Editing an antibody Fv against beta-galactosidase

The target is a flowering-plant beta-galactosidase, possibly a single domain of it: MNTVAPELHLQCDEGHVISKITFASYGTPSGCCQNFSVGNCHASTTLDLVTEACVGKTKCSISVTNDVFGDPCRKVVKDLAVEAECSPPLATKEPLGDM

The starting Fv, numbered sequentially along each chain, is: VH: QVQLPESGPRLVKPSETLSLTCSVSGELISDIPRRWTWIRQHPGKGLEWIGNIYRRGVTDYSPSLKTRLTISIDTSKNQFYLRLNSATAADTAVYYCARDSEPGGLYEDLDPEIMVWGQGTTVTVSS VL: DIVMTQSPLSLPVTPGEPASISCRSSQSLVNLNGYIVLDWYLQKPGQSPQLLIYLASNRLSGVPDRFSGSGSGTYFTLKISRVEAEDVGVYYCMQDLQYPFTFGQGTKVEIK

Predicted structure:
Amino acid sequence: MNTVAPELHLQCDEGHVISKITFASYGTPSGCCQNFSVGNCHASTTLDLVTEACVGKTKCSISVTNDVFGDPCRKVVKDLAVEAECSPPLATKEPLGDM
Amino acid sequence: QVQLPESGPRLVKPSETLSLTCSVSGELISDIPRRWTWIRQHPGKGLEWIGNIYRRGVTDYSPSLKTRLTISIDTSKNQFYLRLNSATAADTAVYYCARDSEPGGLYEDLDPEIMVWGQGTTVTVSS
Amino acid sequence: DIVMTQSPLSLPVTPGEPASISCRSSQSLVNLNGYIVLDWYLQKPGQSPQLLIYLASNRLSGVPDRFSGSGSGTYFTLKISRVEAEDVGVYYCMQDLQYPFTFGQGTKVEIK
Repeated sequence: MNTVAPELHLQCDEGHVISKITFASYGTPSGCCQNFSVGNCHASTTLDLVTEACVGKTKCSISVTNDVFGDPCRKVVKDLAVEAECSPPLATKEPLGDM
Repeated sequence: QVQLPESGPRLVKPSETLSLTCSVSGELISDIPRRWTWIRQHPGKGLEWIGNIYRRGVTDYSPSLKTRLTISIDTSKNQFYLRLNSATAADTAVYYCARDSEPGGLYEDLDPEIMVWGQGTTVTVSS
Repeated sequence: DIVMTQSPLSLPVTPGEPASISCRSSQSLVNLNGYIVLDWYLQKPGQSPQLLIYLASNRLSGVPDRFSGSGSGTYFTLKISRVEAEDVGVYYCMQDLQYPFTFGQGTKVEIK
């Protein structure tokens, strides 16, 4: 149903924040659930823009428009696919631990 | 009615920066999402798309100019700008600002893009 | 970059007679949704360019019906069924399928 300019909403469960964006593509992405791929149309700045808007928050909203991402392919219906990880914010953070 | 006067120095020395302003009147840049565009016309030659900017600052640049090119926007002044570093004689042209189609997303409007052009300003790059 | 090549570059005409301008693209202008992303502009003497035809064949509102566009794939034609004196100027085809957007070299239409 094609009625309004959509927004993409990301939300973590209570007590968690968006810690990392693992996939982001504005254009013609395909697939789902840990199996997304960039299609023939992709705005190269998508990952950076989504990261800036969402990481560190429990939830975020992003307008799915050329106004936000630029237009990677003229006169083509475009979509936004995002995959993110959530992590607890209260945590004892390991700054660079590995040992 | 929307008007897009261009302004800036008409003579630029080689190696210096070409800087132009497009002042938008008749609508506010902040109100309606548009593609604000720079196009130039070389003497005795055709038209060349330079780049565009959206009200939120996202840009698209011609690859041939990208390394020297900055397009910026100031919604509080209702203006957008062209800055082209390291000017050469090849940058001599009439420069137009233009307003292009509304941004799309999941729905592409097939009606014609309403392109409004400024009247153009001639910039000469010469010693 | 998509190269746009116009022919002829100069087109002297007699008022009342037809005129035809062609434009070729170095690759297809059909987008992912099947639309031909090709526009025609007219730049009258001393004026900025103005849009005439969009999506290869659609006249902009207010453009006289003596103008028509056609084409497919990589070859496009603008026709004027009966040239009038006000039709003089330089005609450009333009693709806005992919960045950078590119124009043909222009066709100068002038009265013989």

All structures and binding outcomes here are computed predictions, and none has been measured.

The first step is VL V37Y, in CDR-L1, where the valine packs against target K75. The edit is predicted to be damaging. No reliable binding pose emerges, so the tyrosine's contacts are unknown, but its ring may be too large for this space. The starting Fv remains the best design so far.

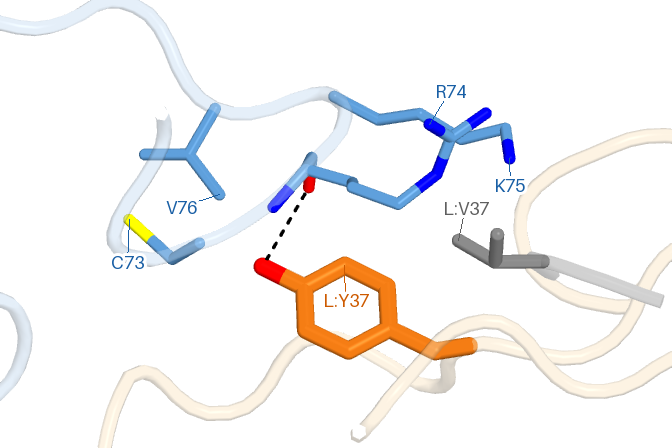
VL V37Y is shown near target C73 to V76, with the old side chain gray, the new one orange and target residues blue. Only one of the repeated predictions is pictured each time, with dashes for its possible hydrogen bonds; only those that persist from model to model count as bonds in the text.

VL D96G removes a CDR-L3 aspartate that lies against target R74 and forms a salt bridge with it. The change is predicted to be tolerated, but offers no gain and is not kept. Glycine hardly reaches R74, and VH E108 stops packing on target K75. R74 also pairs with VH D100 and E113, which may make one acidic partner dispensable.

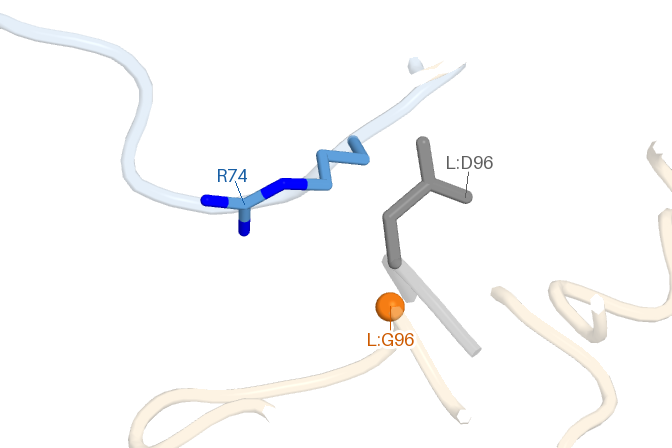
VL D96G is shown with target R74.

Next door, VL L97D replaces a leucine that only grazes target C73 and R74. The predicted effect is neutral, and leucine stays. The aspartate finds no lasting contact, although VL L32 gains packing on target T28 and VL Y99 a hydrogen bond to the backbone of target D71. The acid probably sits too far from R74 to benefit from its charge.

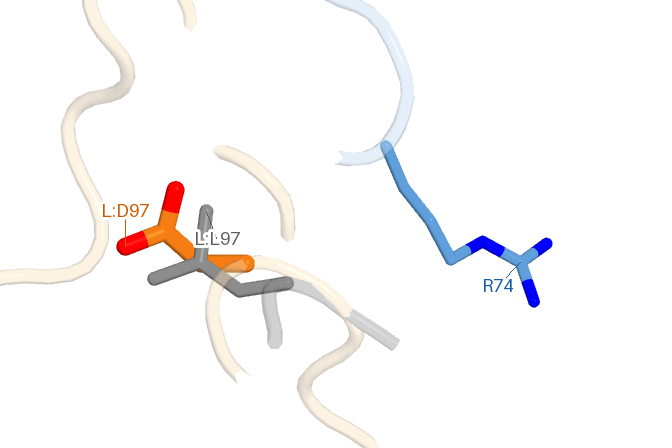
VL L97D is shown with target R74.

VL L97F puts an aromatic ring in place of the same lightly touching leucine. This too is predicted to be tolerated, and is set aside. Phenylalanine just brushes target C73, and VL L32 again picks up target T28. The position seems peripheral to the interface.

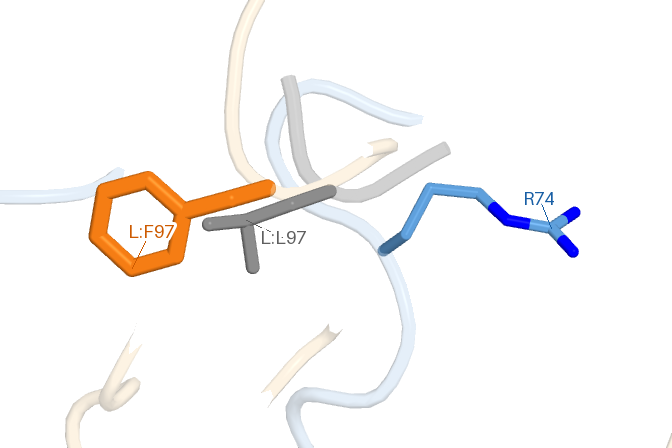
VL L97F is shown with target R74.

In CDR-H3, VH G104D adds a side chain to a glycine in faint contact with target Y26 and N66. The edit is predicted to be advantageous and joins the best design so far. The aspartate only skims target T65 and N66, while VH E108 loses its packing on target K75, so the contacts do not explain the gain. Replacing a flexible glycine may help settle the loop.

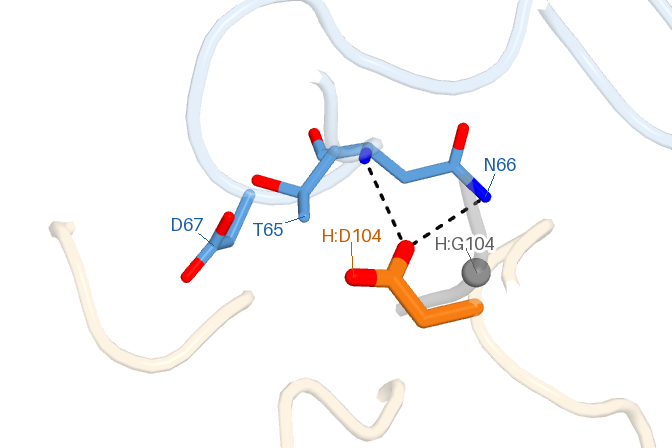
VH G104D is shown with target T65, N66 and D67.

Further along that loop, VH D109L replaces an aspartate resting against target K75. The prediction is that this is damaging, so it is dropped. Leucine still packs on K75, but VL N31 loses a hydrogen bond to the backbone of target R74. An acid plausibly suits this positively charged stretch better than a hydrocarbon does.

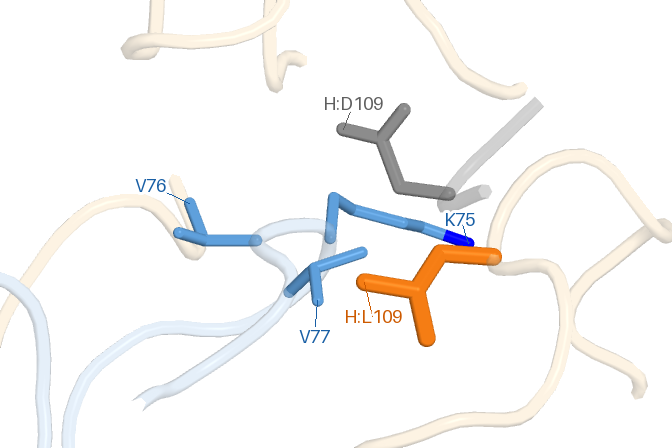
VH D109L is shown with target K75, V76 and V77.

VL N31D alters a CDR-L1 asparagine that hydrogen bonds to the backbone of target R74 and K75. It is predicted to be severely damaging and is discarded. The model gives no dependable pose. Asparagine can donate hydrogen bonds to backbone carbonyls, whereas aspartate ordinarily only accepts them, a likely problem even beside two basic residues.

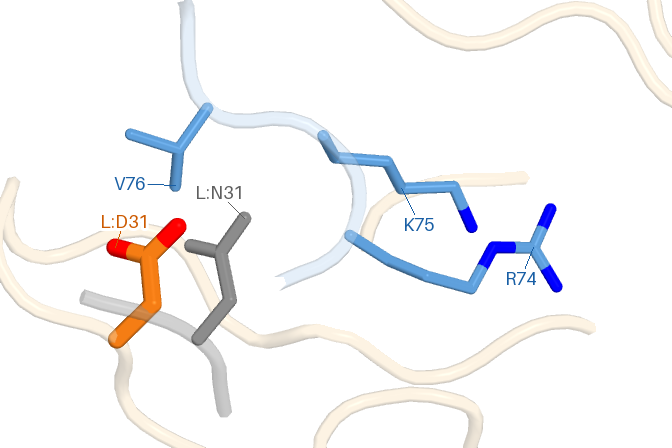
VL N31D is shown with target R74, K75 and V76.

With VL L97W, the leucine, now in marginal contact with target R74, becomes tryptophan. Predicted binding is about unchanged, so the edit is not adopted. The larger ring does pack against target C73 and V76, but added contact at this edge apparently contributes little.

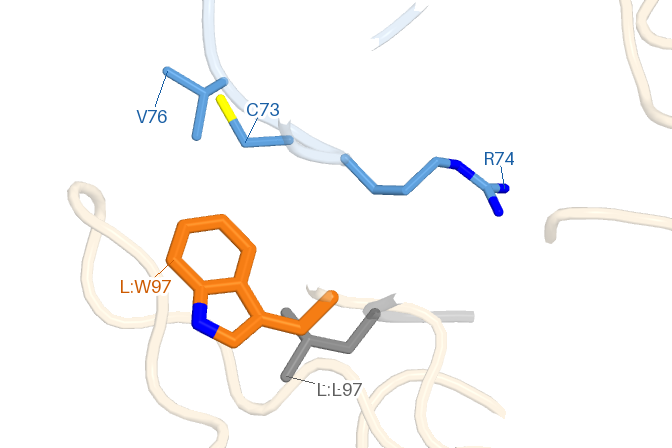
VL L97W is shown with target C73, R74 and V76.

VH R56D reverses the charge of a CDR-H2 arginine that packs on target D67 and V68 and forms a salt bridge with D67. The reversal is predicted to be severely damaging, and arginine stays. No trustworthy pose is found, probably because an attraction to D67 has become a repulsion.

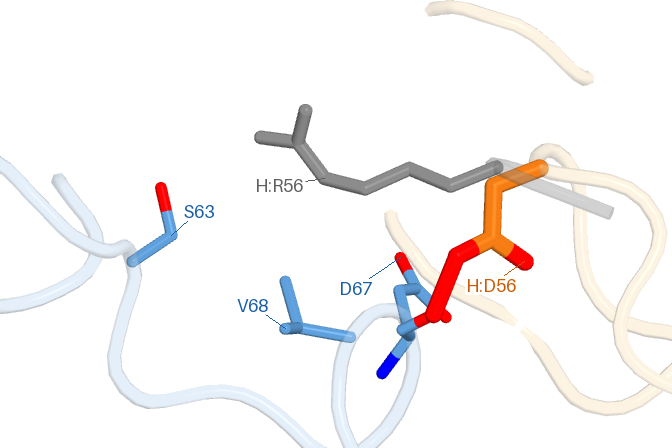
VH R56D is shown with target S63, D67 and V68.

VH L106I changes the branching of a CDR-H3 side chain that sits against target P6. The swap is predicted to be tolerated, with no gain to carry forward. Isoleucine keeps the P6 contact, and VL L32 gains one with target V76. Either nonpolar shape seems able to cover the proline.

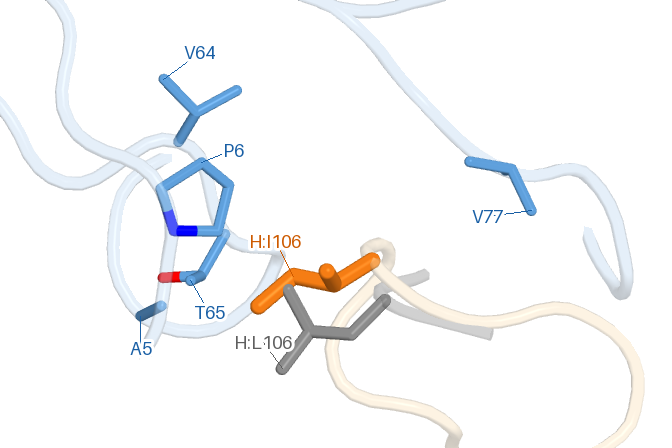
VH L106I is shown with target A5, P6, V64, T65 and V77.

VH R56Q exchanges the arginine that contacts target D67 and V68 for a neutral amide. This is predicted to be damaging, though less so than aspartate, and is not kept. Glutamine packs on D67 but loses the salt bridge and the V68 contact. The order of arginine, glutamine and aspartate suggests that positive charge matters here.

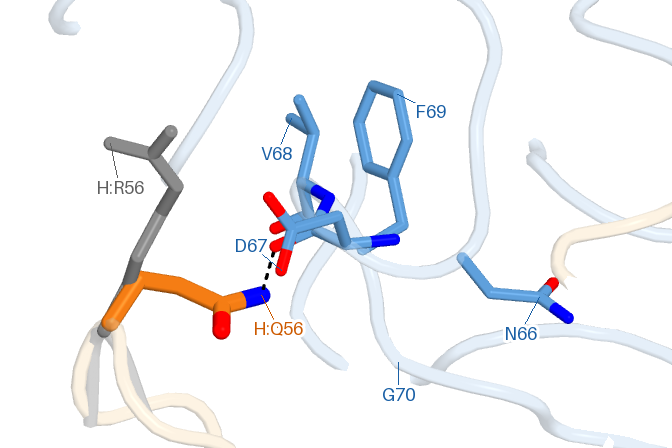
VH R56Q is shown with target N66 to G70, the old binder laid onto the new pose.

VH E102L replaces a CDR-H3 glutamate that forms a salt bridge with target R74 but also lies near the like charge of target D71. The edit is predicted to be strongly advantageous, and the best design so far now carries it alongside VH G104D. Leucine packs on target N66. VH R35 gains a hydrogen bond to the D71 backbone, VH D109 gains a backbone hydrogen bond with target K75, and VH E113 packs on R74. Packing is lost between VH R35 and R74, VH R56 and target D67, and VL V37 and K75. Relief of repulsion and the new nonpolar contact probably outweigh a salt bridge to an arginine that has other partners.

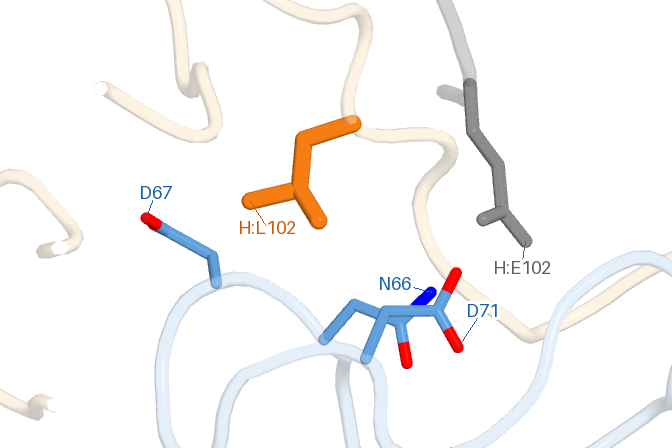
VH E102L is shown with target N66, D67 and D71, the old binder laid onto the new pose.

VH Y107N shrinks a CDR-H3 tyrosine that now lies against target M1. It is predicted to be tolerated, and the best design so far stands. Asparagine gives up M1 and only grazes target V77, which suggests that the ring's contact is dispensable.

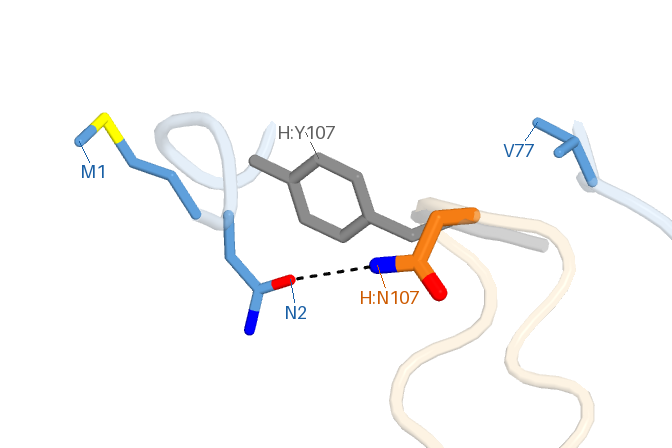
VH Y107N is shown with target M1, N2 and V77.

The next step applies VH D109L to the current design, where the aspartate shares a backbone hydrogen bond with target K75. Here the edit is predicted to be severely damaging and is again dropped. Leucine packs on K75, but the pose shifts. The VH R35 bond to target D71, the VH R56 salt bridge to target D67 and the VH L102 contact with target N66 all disappear. New packing of VH Y54 on N66, VH R56 on D67 and VL F101 on target R74 evidently does not compensate. The aspartate may help hold the loop in register.

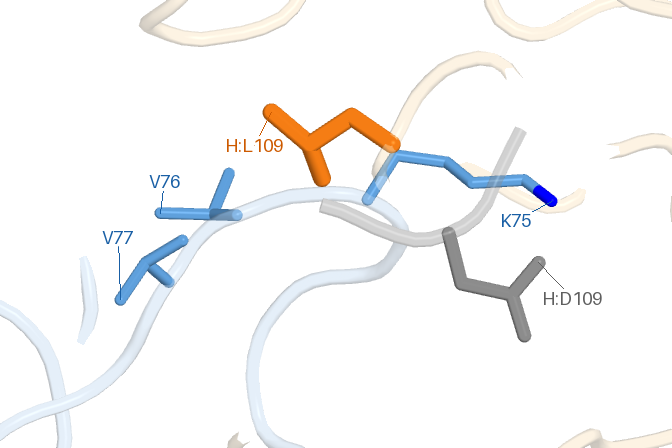
VH D109L is shown with target K75, V76 and V77.

VH Y107I substitutes a branched aliphatic residue for the tyrosine on target M1. The prediction is severely damaging, so tyrosine remains. Isoleucine scarcely touches target V77, and VH D104 loses its backbone-to-backbone hydrogen bond with target N66. Since asparagine also gives up M1, that loss is an unlikely cause. Branching close to the backbone may instead distort the loop.

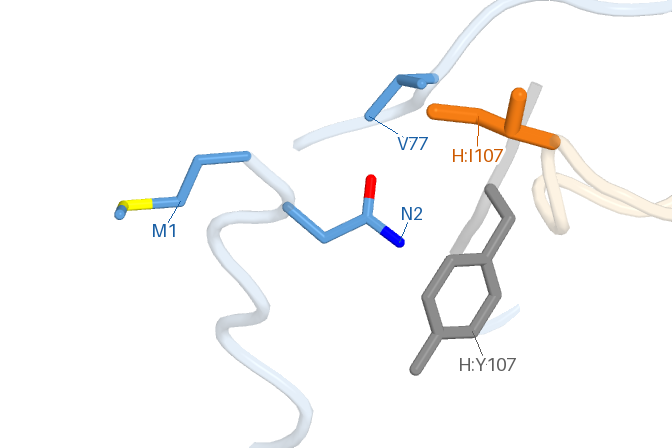
VH Y107I is shown with target M1, N2 and V77.

VH E113G removes a CDR-H3 glutamate that packs on target R74, forms salt bridges with R74 and K75, and sits near target D71. The edit is predicted to be neutral and is not retained. Glycine makes only slight contact with R74, and VL Y99 no longer packs on target P72. The lost attraction may be offset by reduced repulsion from D71.

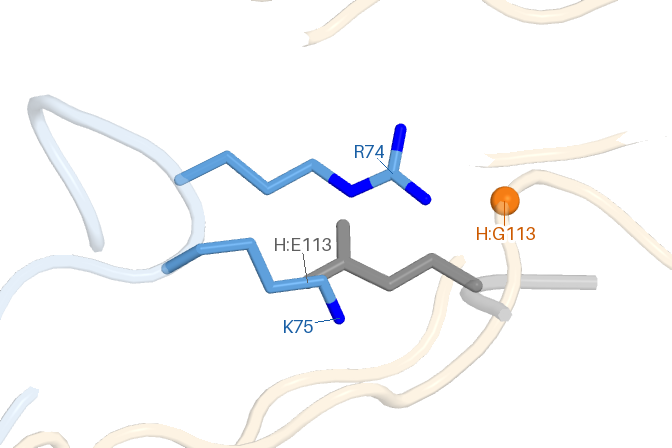
VH E113G is shown with target R74 and K75.

The best design overall carries VH G104D and VH E102L. Together they are predicted to be strongly advantageous over the start, with moderate confidence in the modelled interface. Its sequence is: VH: QVQLPESGPRLVKPSETLSLTCSVSGELISDIPRRWTWIRQHPGKGLEWIGNIYRRGVTDYSPSLKTRLTISIDTSKNQFYLRLNSATAADTAVYYCARDSLPDGLYEDLDPEIMVWGQGTTVTVSS VL: DIVMTQSPLSLPVTPGEPASISCRSSQSLVNLNGYIVLDWYLQKPGQSPQLLIYLASNRLSGVPDRFSGSGSGTYFTLKISRVEAEDVGVYYCMQDLQYPFTFGQGTKVEIK

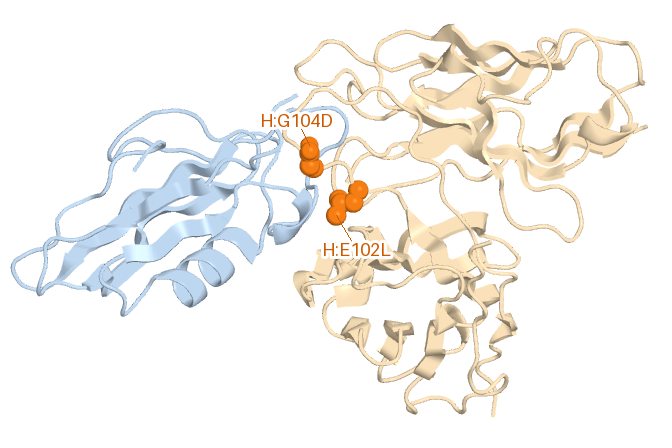
The final complex is shown with the target pale blue, the binder pale orange and the side chains that differ from the start as orange spheres.

The predictions favor a binder that matches the target stretch from N66 to K78 site by site. Target D67 calls for positive charge, supplied by VH R55 and R56, and a neutral amide or an acid at VH 56 should be avoided. Near target N66 and D71, leucine is preferred to glutamate at VH 102, and aspartate to glycine at VH 104. Target R74 and K75 favor the hydrogen bond donor VL N31 and the acid VH D109 over aspartate and leucine, respectively. R74 also pairs with VH D100, VH E113 and VL D96, though either of the last two can go without a predicted cost.

There is more latitude at VL 97, and VH 106 accepts leucine or isoleucine against target P6. The predictions argue against tyrosine at VL 37 and isoleucine at VH 107. Above all, they favor judging each charge by all of its neighbors, since a salt bridge to target R74 may be worth little when it also brings an acid close to target D71.